The target is a DUF1330 domain-containing protein from Pseudomonadota.

Target sequence: MSKGYWIVRVSVTNPEGYPAYLQAAKPAFEKYGAHFVVRGGQYECMEGTARERNVVVEFADLATANACYQSPEYQAAKAVRQRHAEADFVIIEGA

Starting nanobody, numbered sequentially along the chain: QVQLVESGGRLVQTGGSLRLSCAASGDLSDVFMLGWFRQAPGKEREFVAAIWVAGSSKYYADSVAGRFTISRDNAKNTVALQMNSLKPEDTAIYYCAALSDDLSLEDGLYWGQGTQVTVSS

In silico complex, binder last:
Amino acid sequence: MSKGYWIVRVSVTNPEGYPAYLQAAKPAFEKYGAHFVVRGGQYECMEGTARERNVVVEFADLATANACYQSPEYQAAKAVRQRHAEADFVIIEGA
Amino acid sequence: QVQLVESGGRLVQTGGSLRLSCAASGDLSDVFMLGWFRQAPGKEREFVAAIWVAGSSKYYADSVAGRFTISRDNAKNTVALQMNSLKPEDTAIYYCAALSDDLSLEDGLYWGQGTQVTVSS
């Protein structure tokens, strides 16, 4: 069974408020078994444009990755995130 | 754990300049931004400036934009705040802060003890 992934590229627009998003998202990450494989590490923009924070989260499968995103817990956290950050957010099946 | 130690706060005249420094130590692996907040007497703590650990982008509150510059020395794990054209309303305790991905932290922040900046007329 292929894993499911979140690929998220983030620019924080309000640093004071962004930590509240991280705290609000914690229940969703715990409930759906989120495993952070990339979390804000050093990066180089080799082509195109990059955002400052790059995150890859692994889930048991694509259905679980989608369920976490659509969960009431994550949707509440998303509302906080969208007030304090801009993101390109992709959910994708692994190989 | 992250430890933050500020230095450089002092009394300066209106129009003067001052440089604050913050040394960060401990396990910084979950820290994604370093920055400065300040608290004036009788007011709530407010954001001043922040810098990304990974990407070098900088953020400033409107009240300090163009006058303050944040910078970071990766080799020394220090962050600095150069404050120019100081005004009496810049008088506050300045706190170094680290924004962390460590979800065991209740508010997502580590704080220094603060350093007093006083700008006299």

All structures and binding outcomes here are computed predictions, and none has been checked by experiment.

## Variant 1: position 50

Replacing A with V at position 50, in the binder's CDR2, makes no appreciable difference in silico. Both side chains rest against P15 in a target helix, so the extra carbons find no new partner. Elsewhere, binder S57 loses its hold on target E52. The starting design remains the current lead.

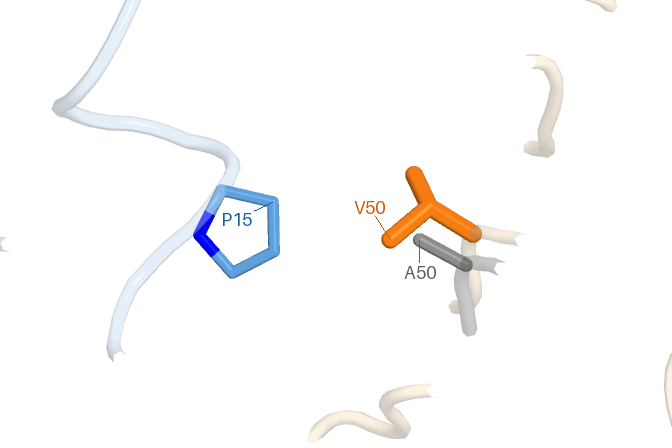
A to V at position 50 beside target P15, with the old side chain in gray, the new one in orange and the target in blue. Throughout, dashed lines are the polar contacts of just the one model drawn; only those that persist from model to model count as bonds in the text.

## Variant 2: position 105

The predicted effect of L to T at position 105, in CDR3, is neutral. This residue makes a backbone hydrogen bond with target Q23 before and after, which may explain why a smaller, polar side chain is tolerated. Binder L103 loses its backbone hydrogen bond with target K26. The replacement is not kept.

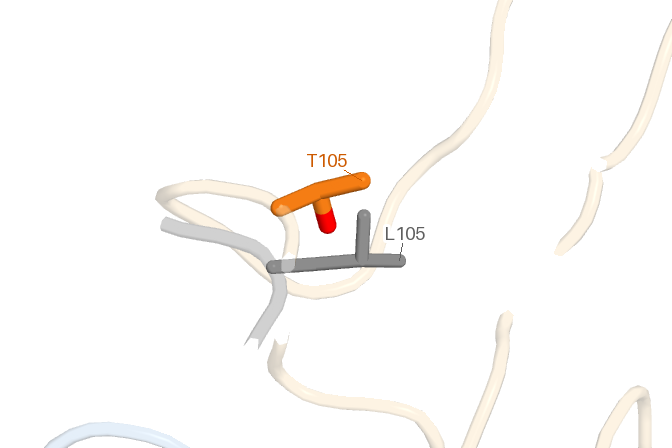
L to T at position 105, with no target residue near enough to be drawn.

## Variant 3: position 54

With A to Y at position 54, in CDR2, the variant scores far above the current lead. The alanine already touches Q42 and Y43 in a target loop, and the tyrosine extends that contact to G41. Glycine leaves the backbone exposed, offering a surface that a flat ring can plausibly cover well. Although binder S57 stops resting against target E52, this variant becomes the current lead.

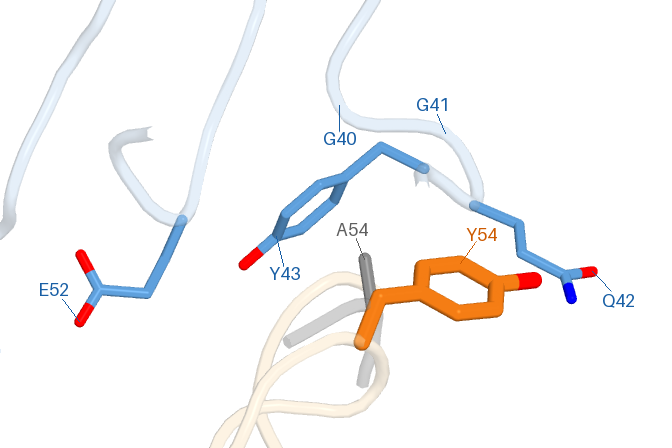
A to Y at position 54, shown with target G40, G41, Q42, Y43 and E52.

## Variant 4: position 105

L to T at position 105, now alongside Y54, underperforms in silico and is dropped. The backbone hydrogen bond with target Q23 persists, and the contacts do not explain the decline. The same replacement is neutral in the starting design, so a result need not transfer between backgrounds.

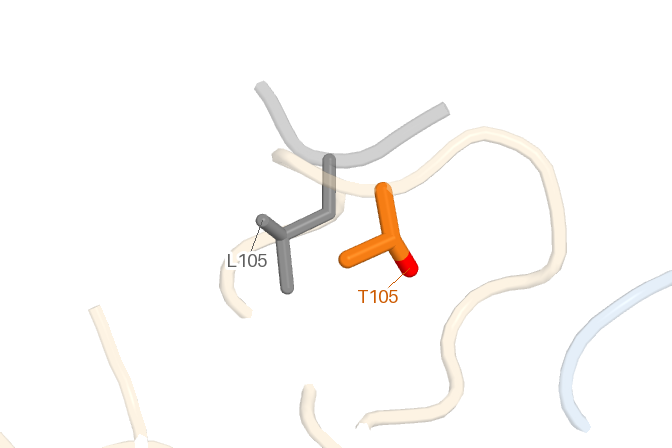
L to T at position 105, with no target residue within drawing range.

## Variant 5: position 99

Changing L to F at position 99, in CDR3, is expected to help. Both residues lie against target P15 and P19, about a helical turn apart. Aromatic rings often stack favorably on proline, so the gain may come from a better fit to the same partners. Binder F37 loses contact with target E16, as does binder L109 with target P19. F99 joins Y54 in the current lead.

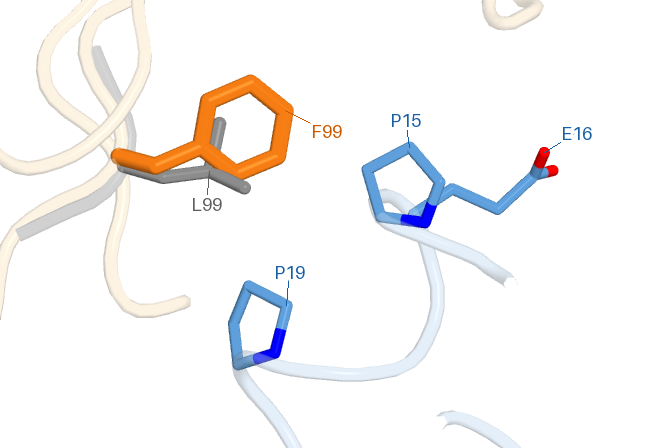
L to F at position 99, beside target P15, E16 and P19.

## Variant 6: position 30

For D to G at position 30, in CDR1, the predicted effect is negative. In the current lead, D30 forms a salt bridge with R39 on a target strand, whereas glycine makes no lasting contact with the target. Losing the charge pair is the likely cost, and D30 stays.

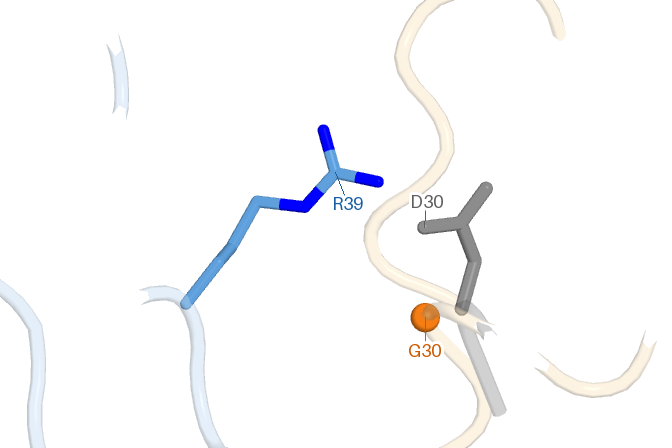
D to G at position 30, shown with target R39.

## Variant 7: position 30

D to H at position 30 scores below the current lead and is set aside. Histidine hydrogen bonds to target R39 in place of the salt bridge, and binder D101 gains contact with target R53. Because histidine is mostly uncharged, the result suggests that a hydrogen bond cannot stand in for a negative charge here.

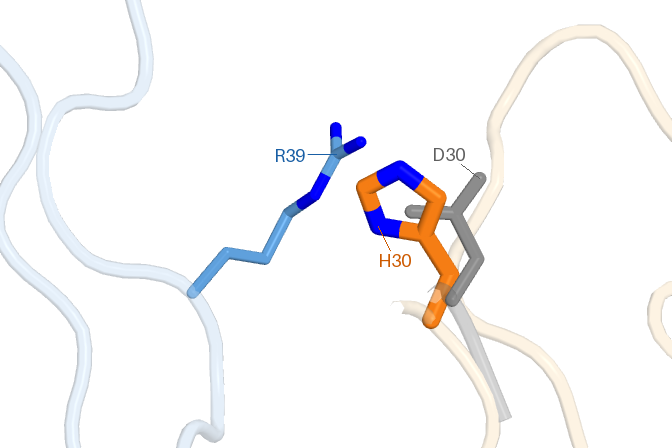
D to H at position 30, next to target R39.

## Variant 8: position 54

Y to L at position 54 is expected to hurt. Leucine still reaches target G41 and Q42 but loses Y43. Hydrophobic bulk alone therefore seems insufficient, and the longer, flatter tyrosine probably spans this loop better. The current lead keeps Y54.

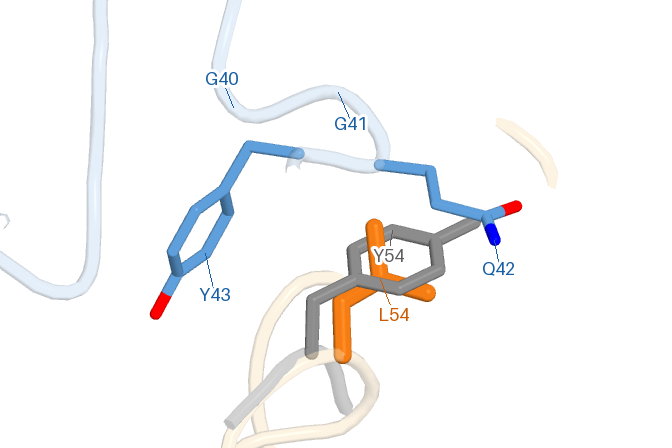
Y to L at position 54, against target G40, G41, Q42 and Y43.

## Variant 9: position 30

The variant with D to E at position 30 scores level with the current lead. Glutamate preserves the salt bridge with target R39 despite its extra methylene. Taken with the glycine and histidine results, this suggests that charge matters more than exact length. D30 is retained.

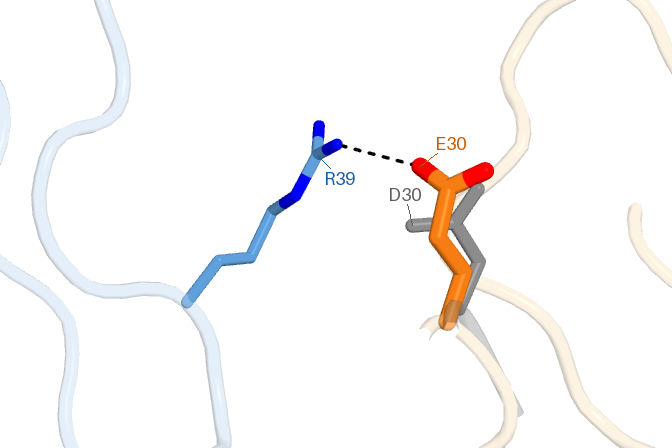
D to E at position 30, together with target R39.

## Variant 10: position 101

D to G at position 101, in CDR3, has a strongly negative predicted effect. The aspartate lies against target R39 and forms salt bridges with both R39 and R53, while glycine offers only a backbone hydrogen bond with R39.

Nearby contacts shift: binder F32, L103 and L109 pick up target R53, F36 and P19 respectively, and L103 leaves target K26. These gains apparently cannot make up for removing an acid from between the arginines. D101 stays.

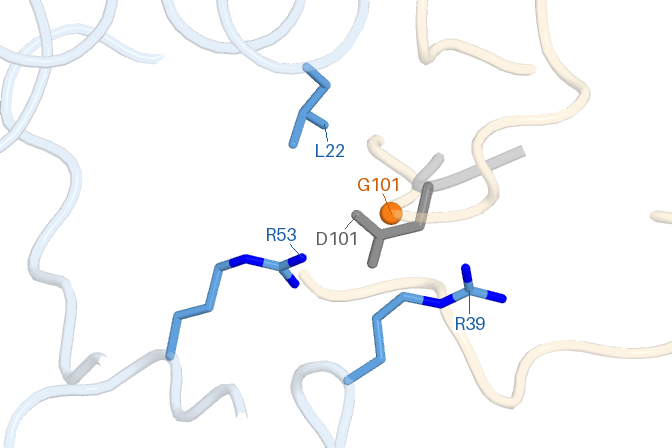
D to G at position 101, shown with target L22, R39 and R53.

## Variant 11: position 100

Replacing S with L at position 100, in CDR3, underperforms by a wide margin in silico and is discarded. Either residue only grazes target L22. Binder D101 gains contact with target L22, and binder L109 with target P19, so the contacts do not account for the drop. One possibility is that the small serine supports the loop shape that presents its neighbors.

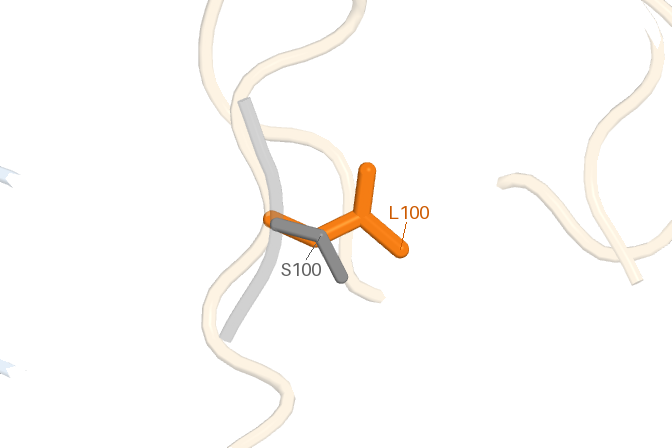
S to L at position 100, with no target residue close enough to appear.

## Variant 12: positions 32 and 105

Together, F to Y at position 32, in CDR1, and L to T at position 105 outperform the current lead in silico. Y32 keeps the ring's contacts with target Y18 and L22, and T105 keeps the backbone hydrogen bond with target Q23. Binder L103 moves its contact from target K26 to Q23.

These changes offer no clear explanation. Neither replacement is tried alone on this background, so the credit belongs to the pair, and both enter the current lead.

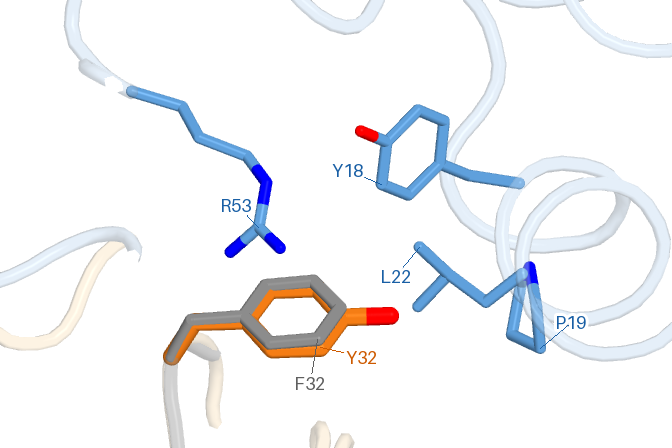
F to Y at position 32, among target Y18, P19, L22 and R53.

## Variant 13: position 55

G to H at position 55, in CDR2, leaves the prediction essentially unchanged. Glycine only brushes target Y43. Histidine settles against target E52, but binder S57 stops leaning on that same residue, so one contact may simply substitute for another. G55 remains.

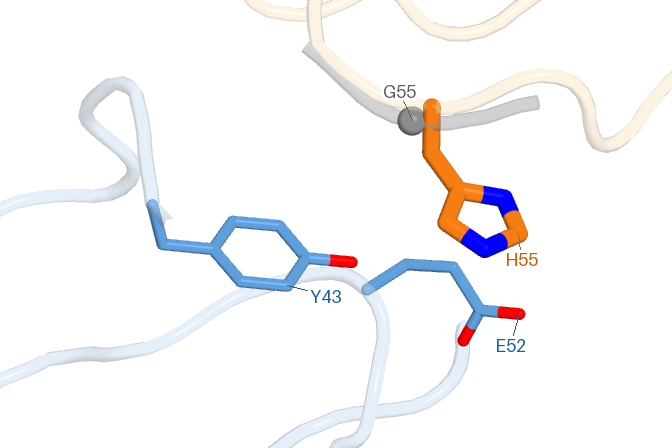
G to H at position 55, near target Y43 and E52.

## Variant 14: positions 52 and 103

Combining W to N at position 52, in CDR2, with L to T at position 103, in CDR3, is expected to hurt greatly. The tryptophan covers target V12, E52 and R53, whereas asparagine only hydrogen bonds to E52. At 103, contact with target L22 and Q23 gives way to a backbone hydrogen bond with K26.

Binder D101 regains a salt bridge with target R39, absent in the current lead, while D30 loses its own. Binder S57 and T105 also loosen from target E52 and Q23. Lost nonpolar coverage is a plausible cause, but the blame cannot be divided between the replacements. Neither is kept.

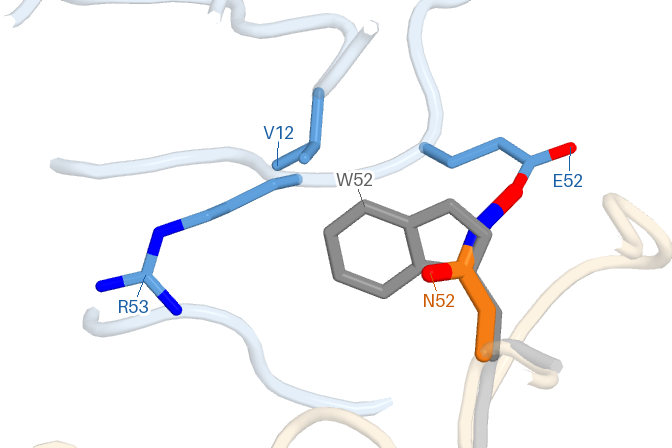
W to N at binder position 52, shown with target V12, E52 and R53.

## Variant 15: position 103

The predicted effect of L to F at position 103 is negative. The ring retains target L22 and reaches K26 and F29, but leaves Q23, and binder T105 loses its backbone hydrogen bond with Q23. Binder D101 recovers its salt bridge with target R39, and binder L109 touches target P19. Despite these additions, the bulkier ring may disturb how CDR3 sits on the helix. L103 stays.

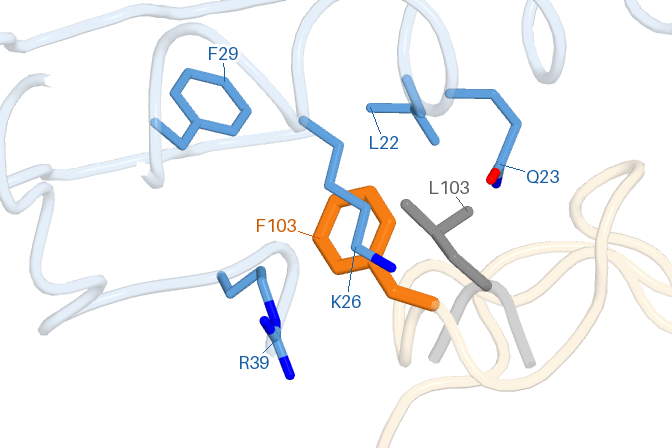
L to F at position 103, among target L22, Q23, K26, F29 and R39.

## Variant 16: position 57

S to Y at position 57, in CDR2, is expected neither to help nor to hurt. Serine touches and hydrogen bonds to target E52, while tyrosine keeps only the touch. That hydrogen bond may be dispensable, or the larger surface may offset its loss. The current lead is unchanged.

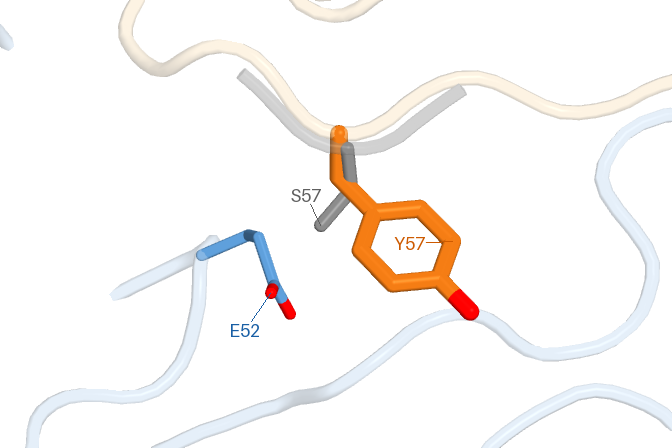
S to Y at position 57, beside target E52.

## Variant 17: position 54

With Y to G at position 54, the variant scores below the current lead. Coverage of target G41, Q42 and Y43 shrinks to faint contact with Q42 and Y43. Binder A50 also leaves target P15, while binder L103 gains target K26. As with alanine and leucine, the result suggests that this loop suits a broad ring, and Y54 is retained.

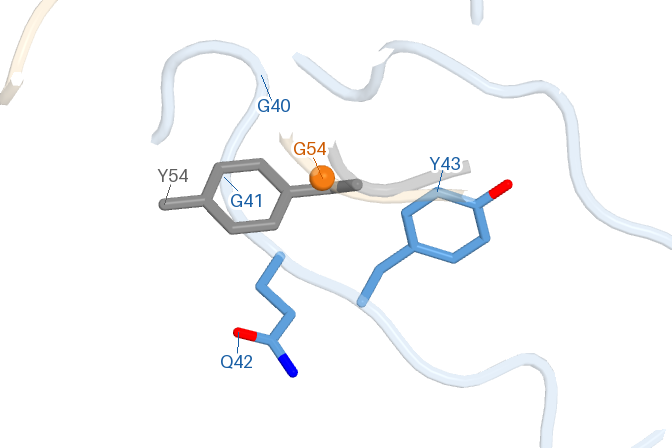
Y to G at position 54, alongside target G40, G41, Q42 and Y43.

## Variant 18: positions 32 and 101

Y to M at position 32 together with D to T at position 101 scores far below the current lead. Methionine keeps target Y18 but loses L22. Threonine touches target L22 and R53 and hydrogen bonds with R39, but cannot form the aspartate's salt bridge with R53. Binder F99 loses target P19, and binder L103 gains target K26.

The missing charge would fit the glycine result at 101, although M32 may also contribute. Neither replacement is carried forward.

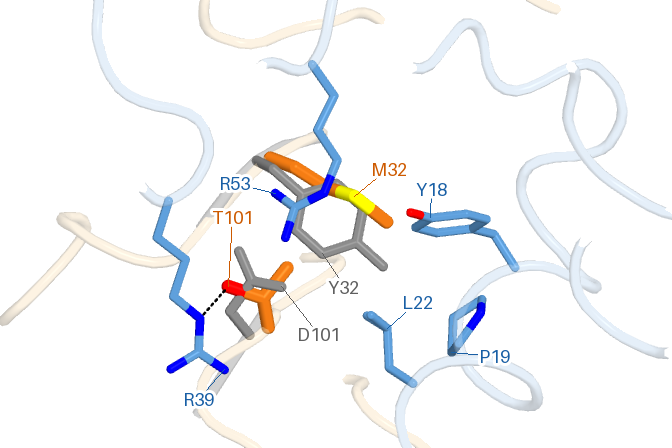
D to T at position 101 and Y to M at position 32, with target Y18, P19, L22, R39 and R53.

## The resulting design

The best design is variant 12, which carries Y32, Y54, F99 and T105. It scores far above the starting nanobody, and its interface is predicted with confidence.

Final sequence: QVQLVESGGRLVQTGGSLRLSCAASGDLSDVYMLGWFRQAPGKEREFVAAIWVYGSSKYYADSVAGRFTISRDNAKNTVALQMNSLKPEDTAIYYCAAFSDDLSTEDGLYWGQGTQVTVSS

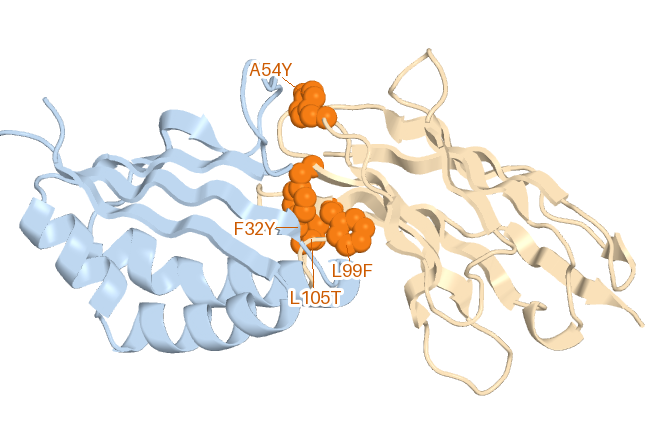
The whole final complex, with the target in pale blue, the binder in pale orange and the side chains that differ from the start as orange spheres.

## What this target wants

The predictions favor acidic side chains facing target R39 and R53. Binder position 30 accepts D or E, and position 101 does best with D among the residues tried. Every variant that removes either charge underperforms, even when hydrogen bonds take its place.

They also favor aromatic coverage: Y at binder position 54 across target G41 to Y43, and F at 99 against target P15 and P19. Binder Y32 covers target Y18 and L22, and binder W52 covers target V12, E52 and R53, though their individual contributions are untested. Binder M33, F47, A50 and Y59 complete the surface around target P15.

More bulk is not favored everywhere. Binder position 103 prefers L to F against the target helix, and position 100 strongly prefers S to L. The larger residues tried at 50, 55 and 57 bring no predicted gain, and T105 is favored only in combination with Y32. The predictions argue against neutralizing the acids, shrinking Y54, or enlarging positions 100 and 103.